# Interface mutations in an antibody Fv against a Kocuria cupin

The target was a cupin from Kocuria, a member of a β-barrel protein superfamily.

Target sequence: MRHLNEIALQHLNEARHNGHGRSSERLLHQRVLRQTLVALKEGTVLAEHNAPYAGSLQILHGRIRVTSGEDLVLEAGQLHVLPVERHSVEALEDAVLLLTAVTGIEDAAE

Starting Fv: VH: QVQLVQSGAEVKKPGASVKVSCKAFGYTFTSYDMHWVRQAPGQGLEWVGWIIPKSGRTNYAQKFQGRVTMTRDTSISTAYMELSRLRSDDTAVYYCAREMIGYDGLNIWGQGTMVTVSS VL: DIQMTQSPSSVSASVGDRVTIACRASESVDDWLNWYQQRPGKAPQLLIYAVDDLASGVPSRFSGSGSGTDFTLTINSLQPEDFATYYCQQSDSGKLTFGGGTKLEIK

In silico complex, binder last:
């Protein structure tokens, strides 16, 4: 068992030092359920990707902007559903987020 | 069944344009993004770009920017890729491929369309 | 633009062997790394997505591992139908980049 606060601090320190401004770790992967911790140095941008079947974004530290047509600003303590469209993330200050995703489920054609 | 069916082989001269079609069956066309990937004879895979069928928004590999146009007609569940100012090194099989939900994996591929550019 | 380097470019192996194929990204792609199998004359097929998740119908002798910049595809107990070319692919950059491919030949 590992503590999220310790993991978050560890990855934020790595993001500050590694020259890329990003450090992440997949914390759990059980069948279709994934949780990934992502630390971002201020100004770092995660490029847009397709959205998972279902997911949420929880902010553990700092502030980020999520863009999928409109901007949404999230800060520590907030939880939001992931946009269904391709979206990008920008760290407005040093930030840590927890991404929860369900993947590997093909949509029913009904 | 989920499948992608592409238009037939094309033979073109340098300087011409080609438009390849890709018709989707068995799934909601606007729920999945569509990619185009090409493969020159004996060579590896090369990503050309993607289109979001719901909005029509596109993203192209830098190499093709200015020469490729991707469109779609949602009323017939069909994606198109047009490549202009063809040259001999554009000779390749062009695939459409649907991405899965999440992680941008391309899990459904069309049969490929051979485009031959020769004098 | 992220470059993907595969090694080896080709390998010959016998049925029953364990084969590993490496893929290296020029910068971290986190877990946005997929693998494809392409049999001669066929379209590619998704084999593994998100580093280590098998696509539907893929036998358990295939596995993926790695993180960040270094990734491995492993085939345990190679079978005759595994004769194919294997490609890695990143999508972390919002654009896709494929590795150069590894051709697997069965002795």
């Amino acid at each position: 068992m590992r503590h999220l606060n310790e993991i978050a601090l560890q990855h934020l320190n790595e993001a500050r030092h590694n020259g890329h401004g990003r450090s992440s770790e997949r914390l759990l992967h059980q069948r279709v359920l994934r949780q990934t911790l992502v630390a971002l140095k201020e100004g770092t941008v995660l490029a847009e990707h397709n959205a998972p079947y279902a997911g949420s974004l929880q902010i553990l530290h700092g502030r980020i902007r999520v863009t999928s047509g409109e901007d949404l600003v999230l800060e520590a303590g907030q939880l939001h559903v992931l946009p269904v469209e391709r979206h990008s993330v920008e760290a407005l200050e040093d930030a840590v987020l927890l991404l929860t995703a369900v993947t590997g489920i093909e949509d029913a054609a009904e | 069944q989920v499948q992608l069916v592409q238009s037939g082989a094309e033979v073109k001269k340098p300087g011409a344009s080609v438009k390849v079609s890709c018709k989707a069956f068995g799934y909601t066309f606007t729920s999945y993004d569509m990619h185009w990937v090409r493969q020159a004879p004996g060579q590896g895979l090369e990503w050309v770009g993607w289109i979001i069928p719901k909005s029509g928004r596109t993203n192209y590999a830098q190499k093709f920017q200015g020469r490729v146009t991707m469109t779609r007609d949602t009323s017939i569940s069909t994606a198109y890729m047009e490549l202009s100012r063809l040259r001999s090194d554009d000779t390749a099989v062009y695939y459409c491929a649907r991405e899965m939900i999440g992680y941008d994996g391309l899990n459904i591929w069309g049969q490929g369309t051979m485009v031959t550019v020769s004098s | 633009d992220i470059q993907m380097t595969q090694s080896p470019s080709s390998v010959s192996a016998s049925v029953g062997d364990r084969v590993t194929i490496a893929c290296r990204a020029s910068e971290s792609v986190d877990d946005w790394l997929n693998w494809y199998q392409q049999r001669p004359g066929k379209a590619p097929q998704l084999l593994i997505y998100a580093v280590d998740d098998l696509a539907s119908g893929v036998p358990s002798r295939f596995s993926g591992s790695g993180s960040g910049t270094d990734f491995t595809l492993t085939i345990n107990s190679l079978q005759p139908e595994d004769f194919a070319t294997y490609y890695c692919q990143q999508s972390d950059s919002g654009k896709l980049t494929f590795g150069g491919g590894t051709k697997l030949e069965i002795k």

The site comprised the target loop from A47 to P52, the nearby R86, a strand surface bearing R22, R26 and R34, and an acidic tail from T103 to E110. All structures and binding effects described here were predicted by computation, not measured.

Binder residues are marked VH or VL, and unmarked residues belong to the target. Numbering is sequential along each chain. Each design was made from, and compared with, the best one so far, called the parent.

## CDR-H3 and the VL contacts around H49 and N50

Design 1, VH D104H, was predicted to bind more weakly than the starting Fv. In CDR-H3, the aspartate had hydrogen-bonded to N50 and formed a salt bridge with R86. Histidine engaged T103 instead, which apparently did not replace an acid linking two parts of the site.

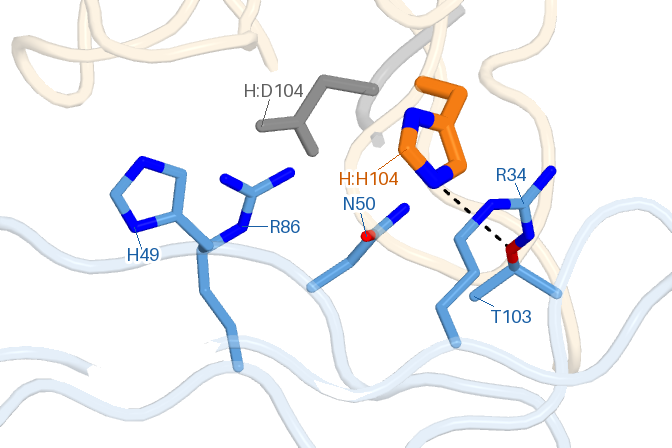
VH D104H near R34, H49, N50, R86 and T103, with the old side chain gray, the new one orange and target residues blue. Only one of the repeated predictions is pictured each time, with dashes for its possible hydrogen bonds; only those that persist from model to model count as bonds in the text.

VH D104L + VL D92S (design 2) also weakened predicted binding. Leucine lay against T103 and gave up the bonds to N50 and R86. In CDR-L3, serine reduced a salt bridge with R22 to a hydrogen bond. Either lost charge could have contributed.

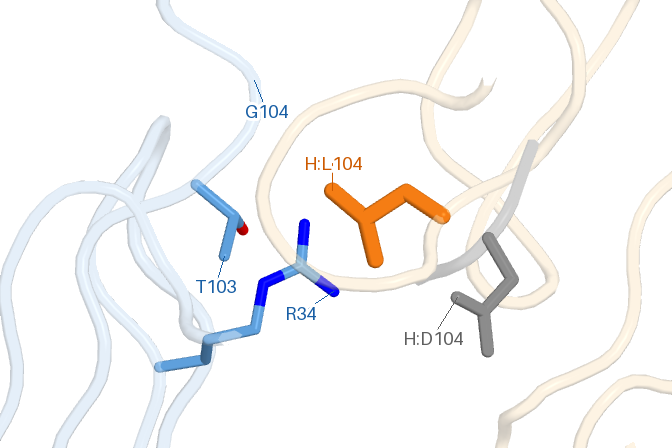
VH D104L beside R34, T103 and G104, with the old binder laid onto the new pose.

Design 3 combined VL W32L + VL Y49F and was expected to bind more weakly. The CDR-L1 tryptophan had rested against H49, which the smaller leucine scarcely reached. The framework phenylalanine kept the tyrosine's packing with G104, so the missing indole was the likelier cause, although it was not tested alone.

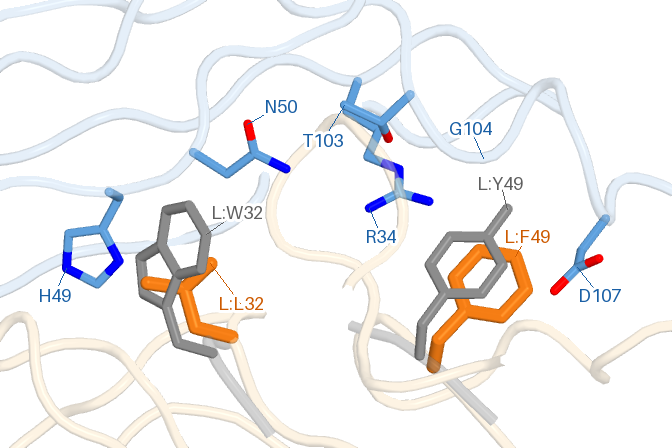
VL W32L and VL Y49F with R34, H49, N50, T103, G104 and D107.

With VH D33Q + VL S28D, design 4 was modelled as binding more weakly. Glutamine in CDR-H1 still hydrogen-bonded to R86 but could not pair with its charge as aspartate had. The CDR-L1 mutation preserved a backbone bond to R22, which pointed to the lost salt bridge as the more probable cost.

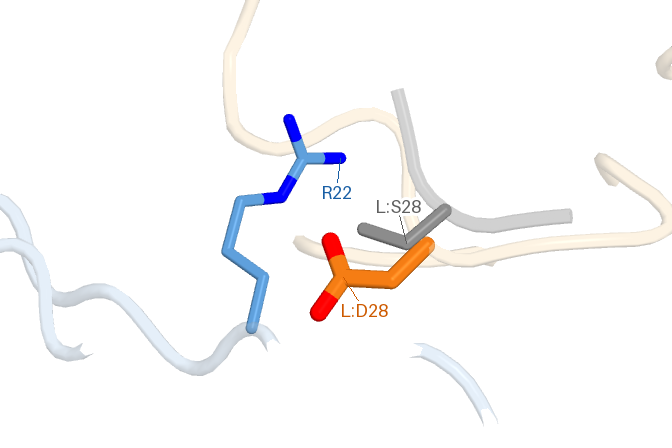
VL S28D next to R22.

Weaker binding was predicted for design 5, VH R98K + VH Y103Q, both in CDR-H3. Lysine moved the arginine's salt bridge from E106 to D107. Glutamine retained a backbone bond to N50 but lost the ring's packing against R34 and T103, a surface that may suit a broad side chain.

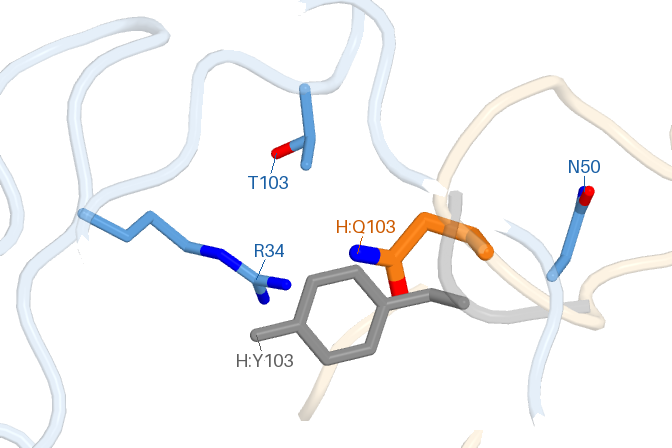
VH Y103Q among R34, N50 and T103.

Design 6, VH E99Q + VH Y103Q, was predicted to bind far more weakly. The CDR-H3 glutamate had held N50 and formed a salt bridge with R86, whereas its amide counterpart made only a hydrogen bond to R86. VH Q103 now merely grazed the target. Since design 5 shared that mutation, the larger loss suggested an important role for the acid at VH 99.

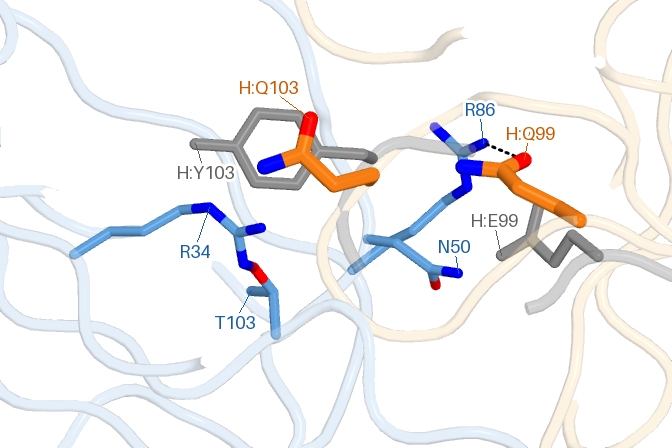
VH E99Q and VH Y103Q with R34, N50, R86 and T103.

## The VL loops and charge pairs across the site

VH R57D + VL D92G (design 7) greatly weakened predicted binding. In the parent, the CDR-H2 arginine had paired with E48 and the CDR-L3 aspartate with R22. No reliable pose was obtained for the mutant, so contacts could not explain the result, though repulsion between the new acid and E48 was plausible.

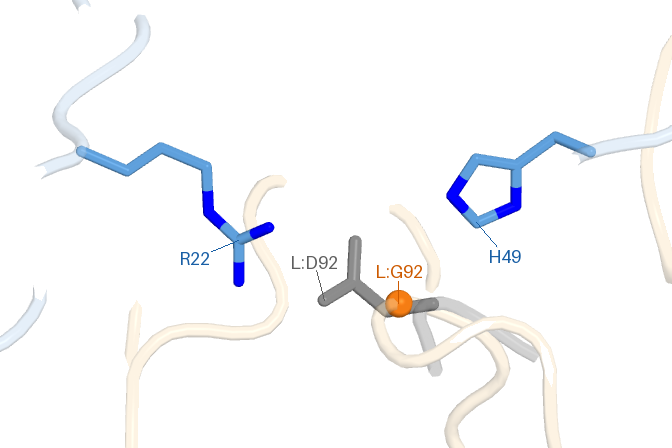
VL D92G with R22 and H49.

Design 8, VH D104Y + VL S93D, was computed to bind more weakly. Tyrosine found no stable contact in place of the aspartate's bonds to N50 and R86, while VL 93 in CDR-L3 remained marginal to the interface. As with histidine and leucine, removing the acid at VH 104 seemed the main liability.

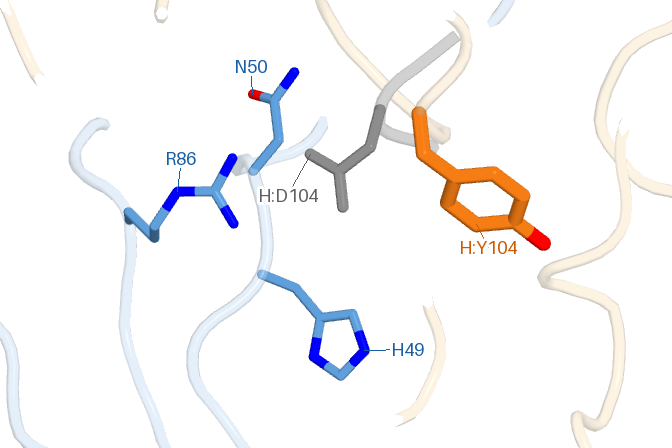
VH D104Y near H49, N50 and R86.

The single mutation VL S91D left design 9 predicted to bind far more weakly. This CDR-L3 position exchanged its backbone hydrogen bond to H49 for packing, and VH D104 lost its bond to the N50 backbone. A larger, charged side chain may have disturbed the arrangement of both CDR3 loops.

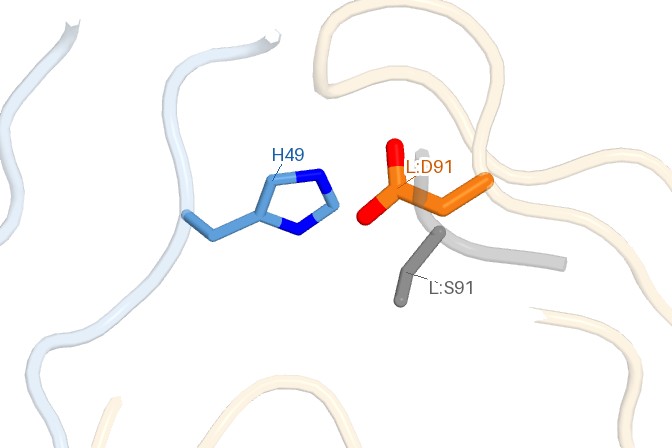
VL S91D against H49.

For VL D53T (design 10), the prediction was weaker binding. The CDR-L2 aspartate had hydrogen-bonded to H29 and formed a salt bridge with R34. Neutral threonine only brushed H29, consistent with this basic patch favoring an acid.

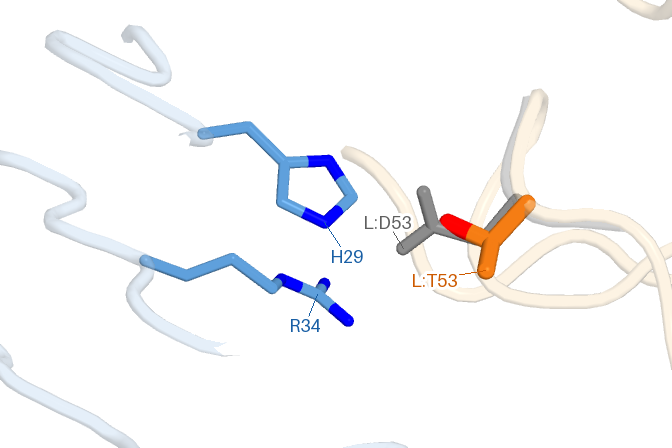
VL D53T beside H29 and R34.

Design 11, VH G102Y + VL D92F, was predicted to bind more tightly and replaced the starting Fv as the parent. In CDR-H3, tyrosine traded the glycine's backbone bonds to N50 and A51 for packing across N50, A51, P52, A101 and T103. Phenylalanine gave up the R22 salt bridge but lay against R22 and H49, keeping the backbone bond to H49. Aromatic rings pack well on the flat groups of arginine and histidine, but this design alone could not apportion the gain.

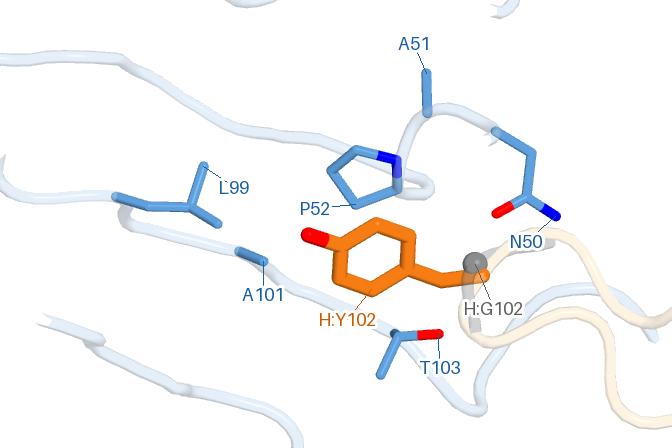
VH G102Y with N50, A51, P52, L99, A101 and T103.

## The VH loops and their neighbors

VH I101K (design 12) tightened predicted binding and was carried forward. In the parent, this CDR-H3 isoleucine had rested against E106. Lysine packed along P52 and Y53 and made a backbone bond to T103, while VH M100 regained a backbone bond to N50 and VH K54 paired with E85. Lysine's long aliphatic stem may have supplied packing while bringing a positive charge near the acidic tail.

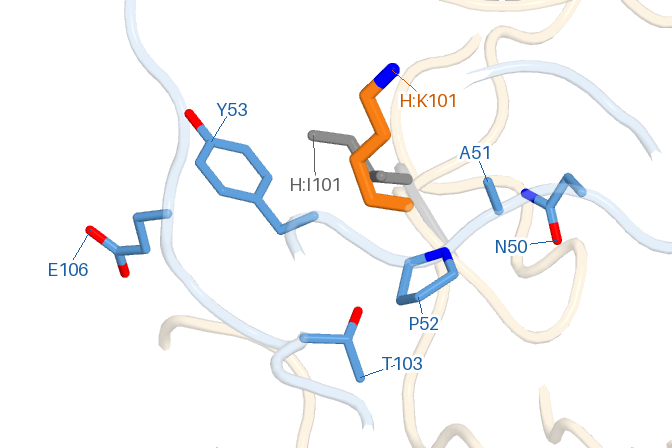
VH I101K among N50, A51, P52, Y53, T103 and E106.

Design 13, VH D33Y + VH K54N, was expected to bind far more weakly than its parent, design 12. Tyrosine packed against R86 without the aspartate's salt bridge, and asparagine in CDR-H2 lost the lysine's pairing with E85. The effects were not separated, but the result agreed with design 4 in suggesting that R86 preferred an acid at VH 33.

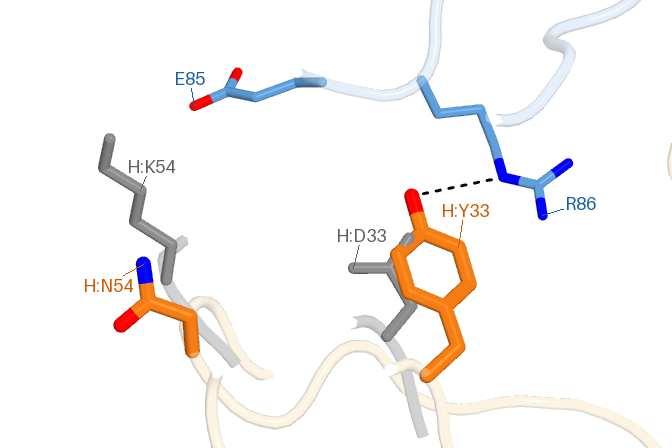
VH D33Y and VH K54N with E85 and R86.

Predicted binding weakened with VH Y102V + VH Y103T (design 14). Of the broad contact made by VH Y102, valine kept only packing with target T103, and the backbone bond to A51 disappeared. Threonine preserved the backbone bond to N50 but, like glutamine earlier, lost the packing with R34 and target T103.

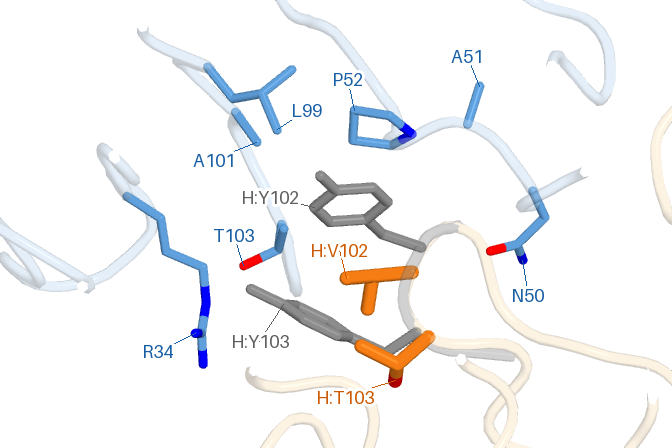
VH Y102V and VH Y103T near target R34, N50, A51, P52, A101 and T103.

Design 15, the reversion VH Y102G, was predicted to bind about as tightly as the parent, which was retained. Glycine lost the ring's packing but kept the backbone bond to A51. The ring therefore seemed dispensable in this background, hinting that VL D92F had driven the gain in design 11.

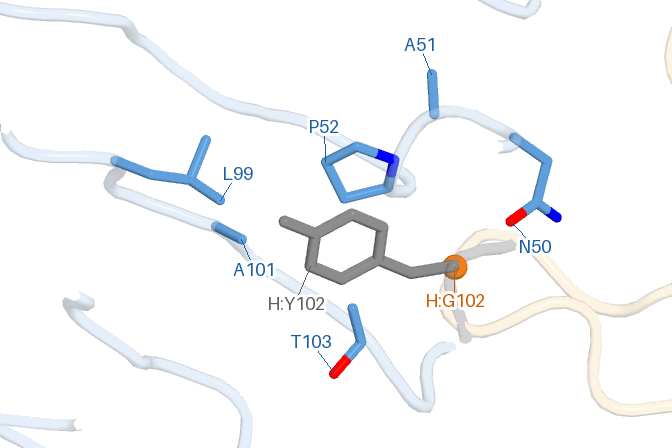
VH Y102G with N50, A51, P52, L99, A101 and T103.

Much weaker binding was computed for design 16, VH K101V + VL D30Q. Valine replaced the lysine's contacts at P52, Y53 and T103 with a backbone bond to N50, and VH Y102 lost its bond to A51. Glutamine in CDR-L1 maintained the hydrogen bond to S24. The short, branched valine may have shifted CDR-H3, although neither mutation was isolated.

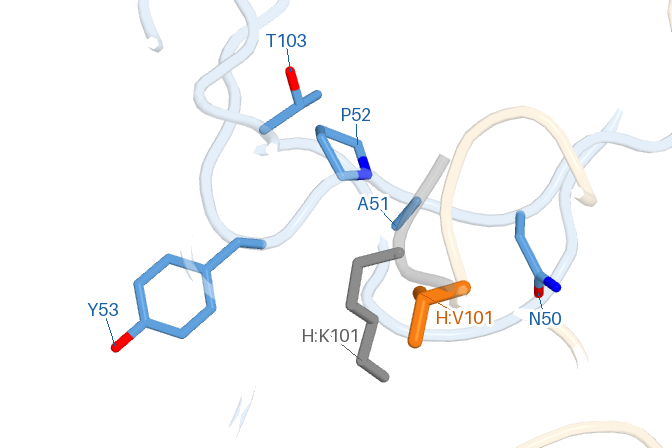
VH K101V beside N50, A51, P52, Y53 and T103.

Design 17, VH S31H + VH Y102G, was predicted to bind more tightly and became the parent. The CDR-H1 serine had made no lasting contact, whereas histidine hydrogen-bonded to D107, and the adjacent VH Y32 gained bonds to E106 and the D107 backbone. Glycine again kept its bond to A51. Because the reversion alone had been neutral, the gain most likely came from the histidine reaching the tail.

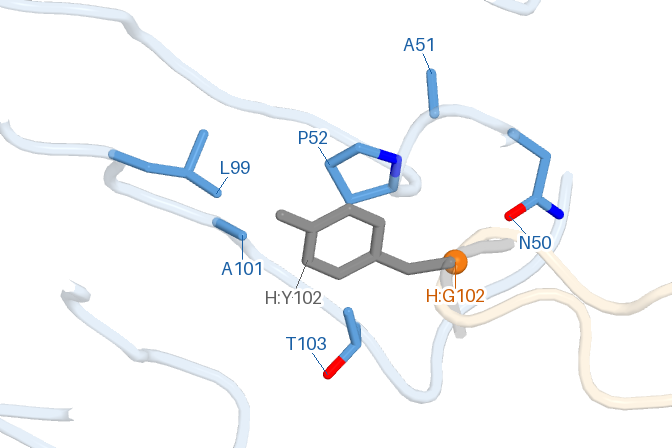
VH Y102G near N50, A51, P52, L99, A101 and T103.

With VL W32L + VL D53I, design 18 was modelled as binding far more weakly and was not kept. Leucine again lost most of the tryptophan's contact with H49. Isoleucine lay against H29 but could neither hydrogen-bond to it nor pair with R34. The losses suggested by designs 3 and 10 may have added together.

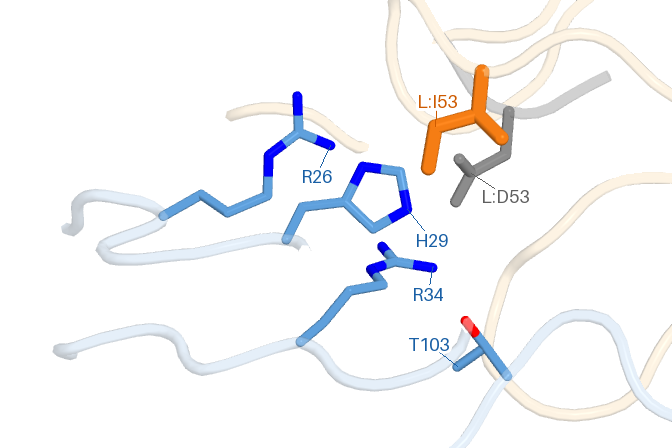
VL D53I with R26, H29, R34 and T103.

## The interface as a whole

Design 17 was the best overall and was predicted to bind far more tightly than the starting Fv, with a confidently modelled interface. It carried VH S31H + VH I101K + VL D92F, and its VH K101 also formed a salt bridge with D107.

Final Fv: VH: QVQLVQSGAEVKKPGASVKVSCKAFGYTFTHYDMHWVRQAPGQGLEWVGWIIPKSGRTNYAQKFQGRVTMTRDTSISTAYMELSRLRSDDTAVYYCAREMKGYDGLNIWGQGTMVTVSS VL: DIQMTQSPSSVSASVGDRVTIACRASESVDDWLNWYQQRPGKAPQLLIYAVDDLASGVPSRFSGSGSGTDFTLTINSLQPEDFATYYCQQSFSGKLTFGGGTKLEIK

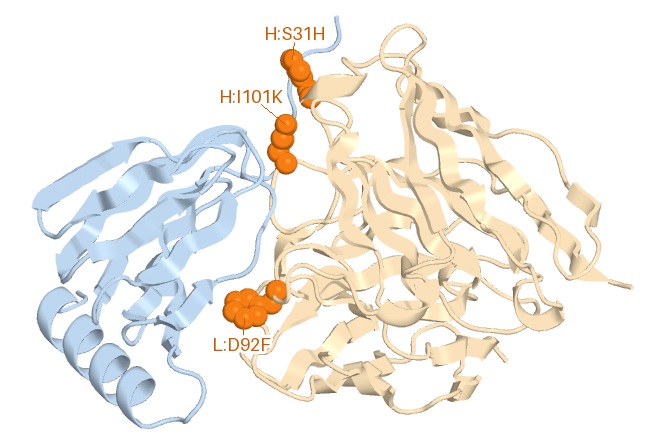
The final complex, with the target pale blue, the binder pale orange and side chains that differ from the start as orange spheres.

At the center of the site, the predictions favored acids at VH 33, VH 99 and VH 104 around R86, with CDR-H3 hydrogen-bonding to N50 and A51. Glycine sufficed at VH 102. They also favored aromatic side chains at VL 32 and VL 92 against H49, tyrosine at VH 103 against R34 and T103, and an acid at VL 53 facing H29 and R34. Toward the acidic tail, histidine at VH 31 and lysine at VH 101 were preferred.

The predictions disfavored removing the acids that paired with R86 or R34, shrinking the rings at VL 32 or VH 103, and placing aspartate at VL 91 or, less certainly, at VH 57 opposite E48. Several of these preferences rested on paired mutations and were more tentative than those tested singly.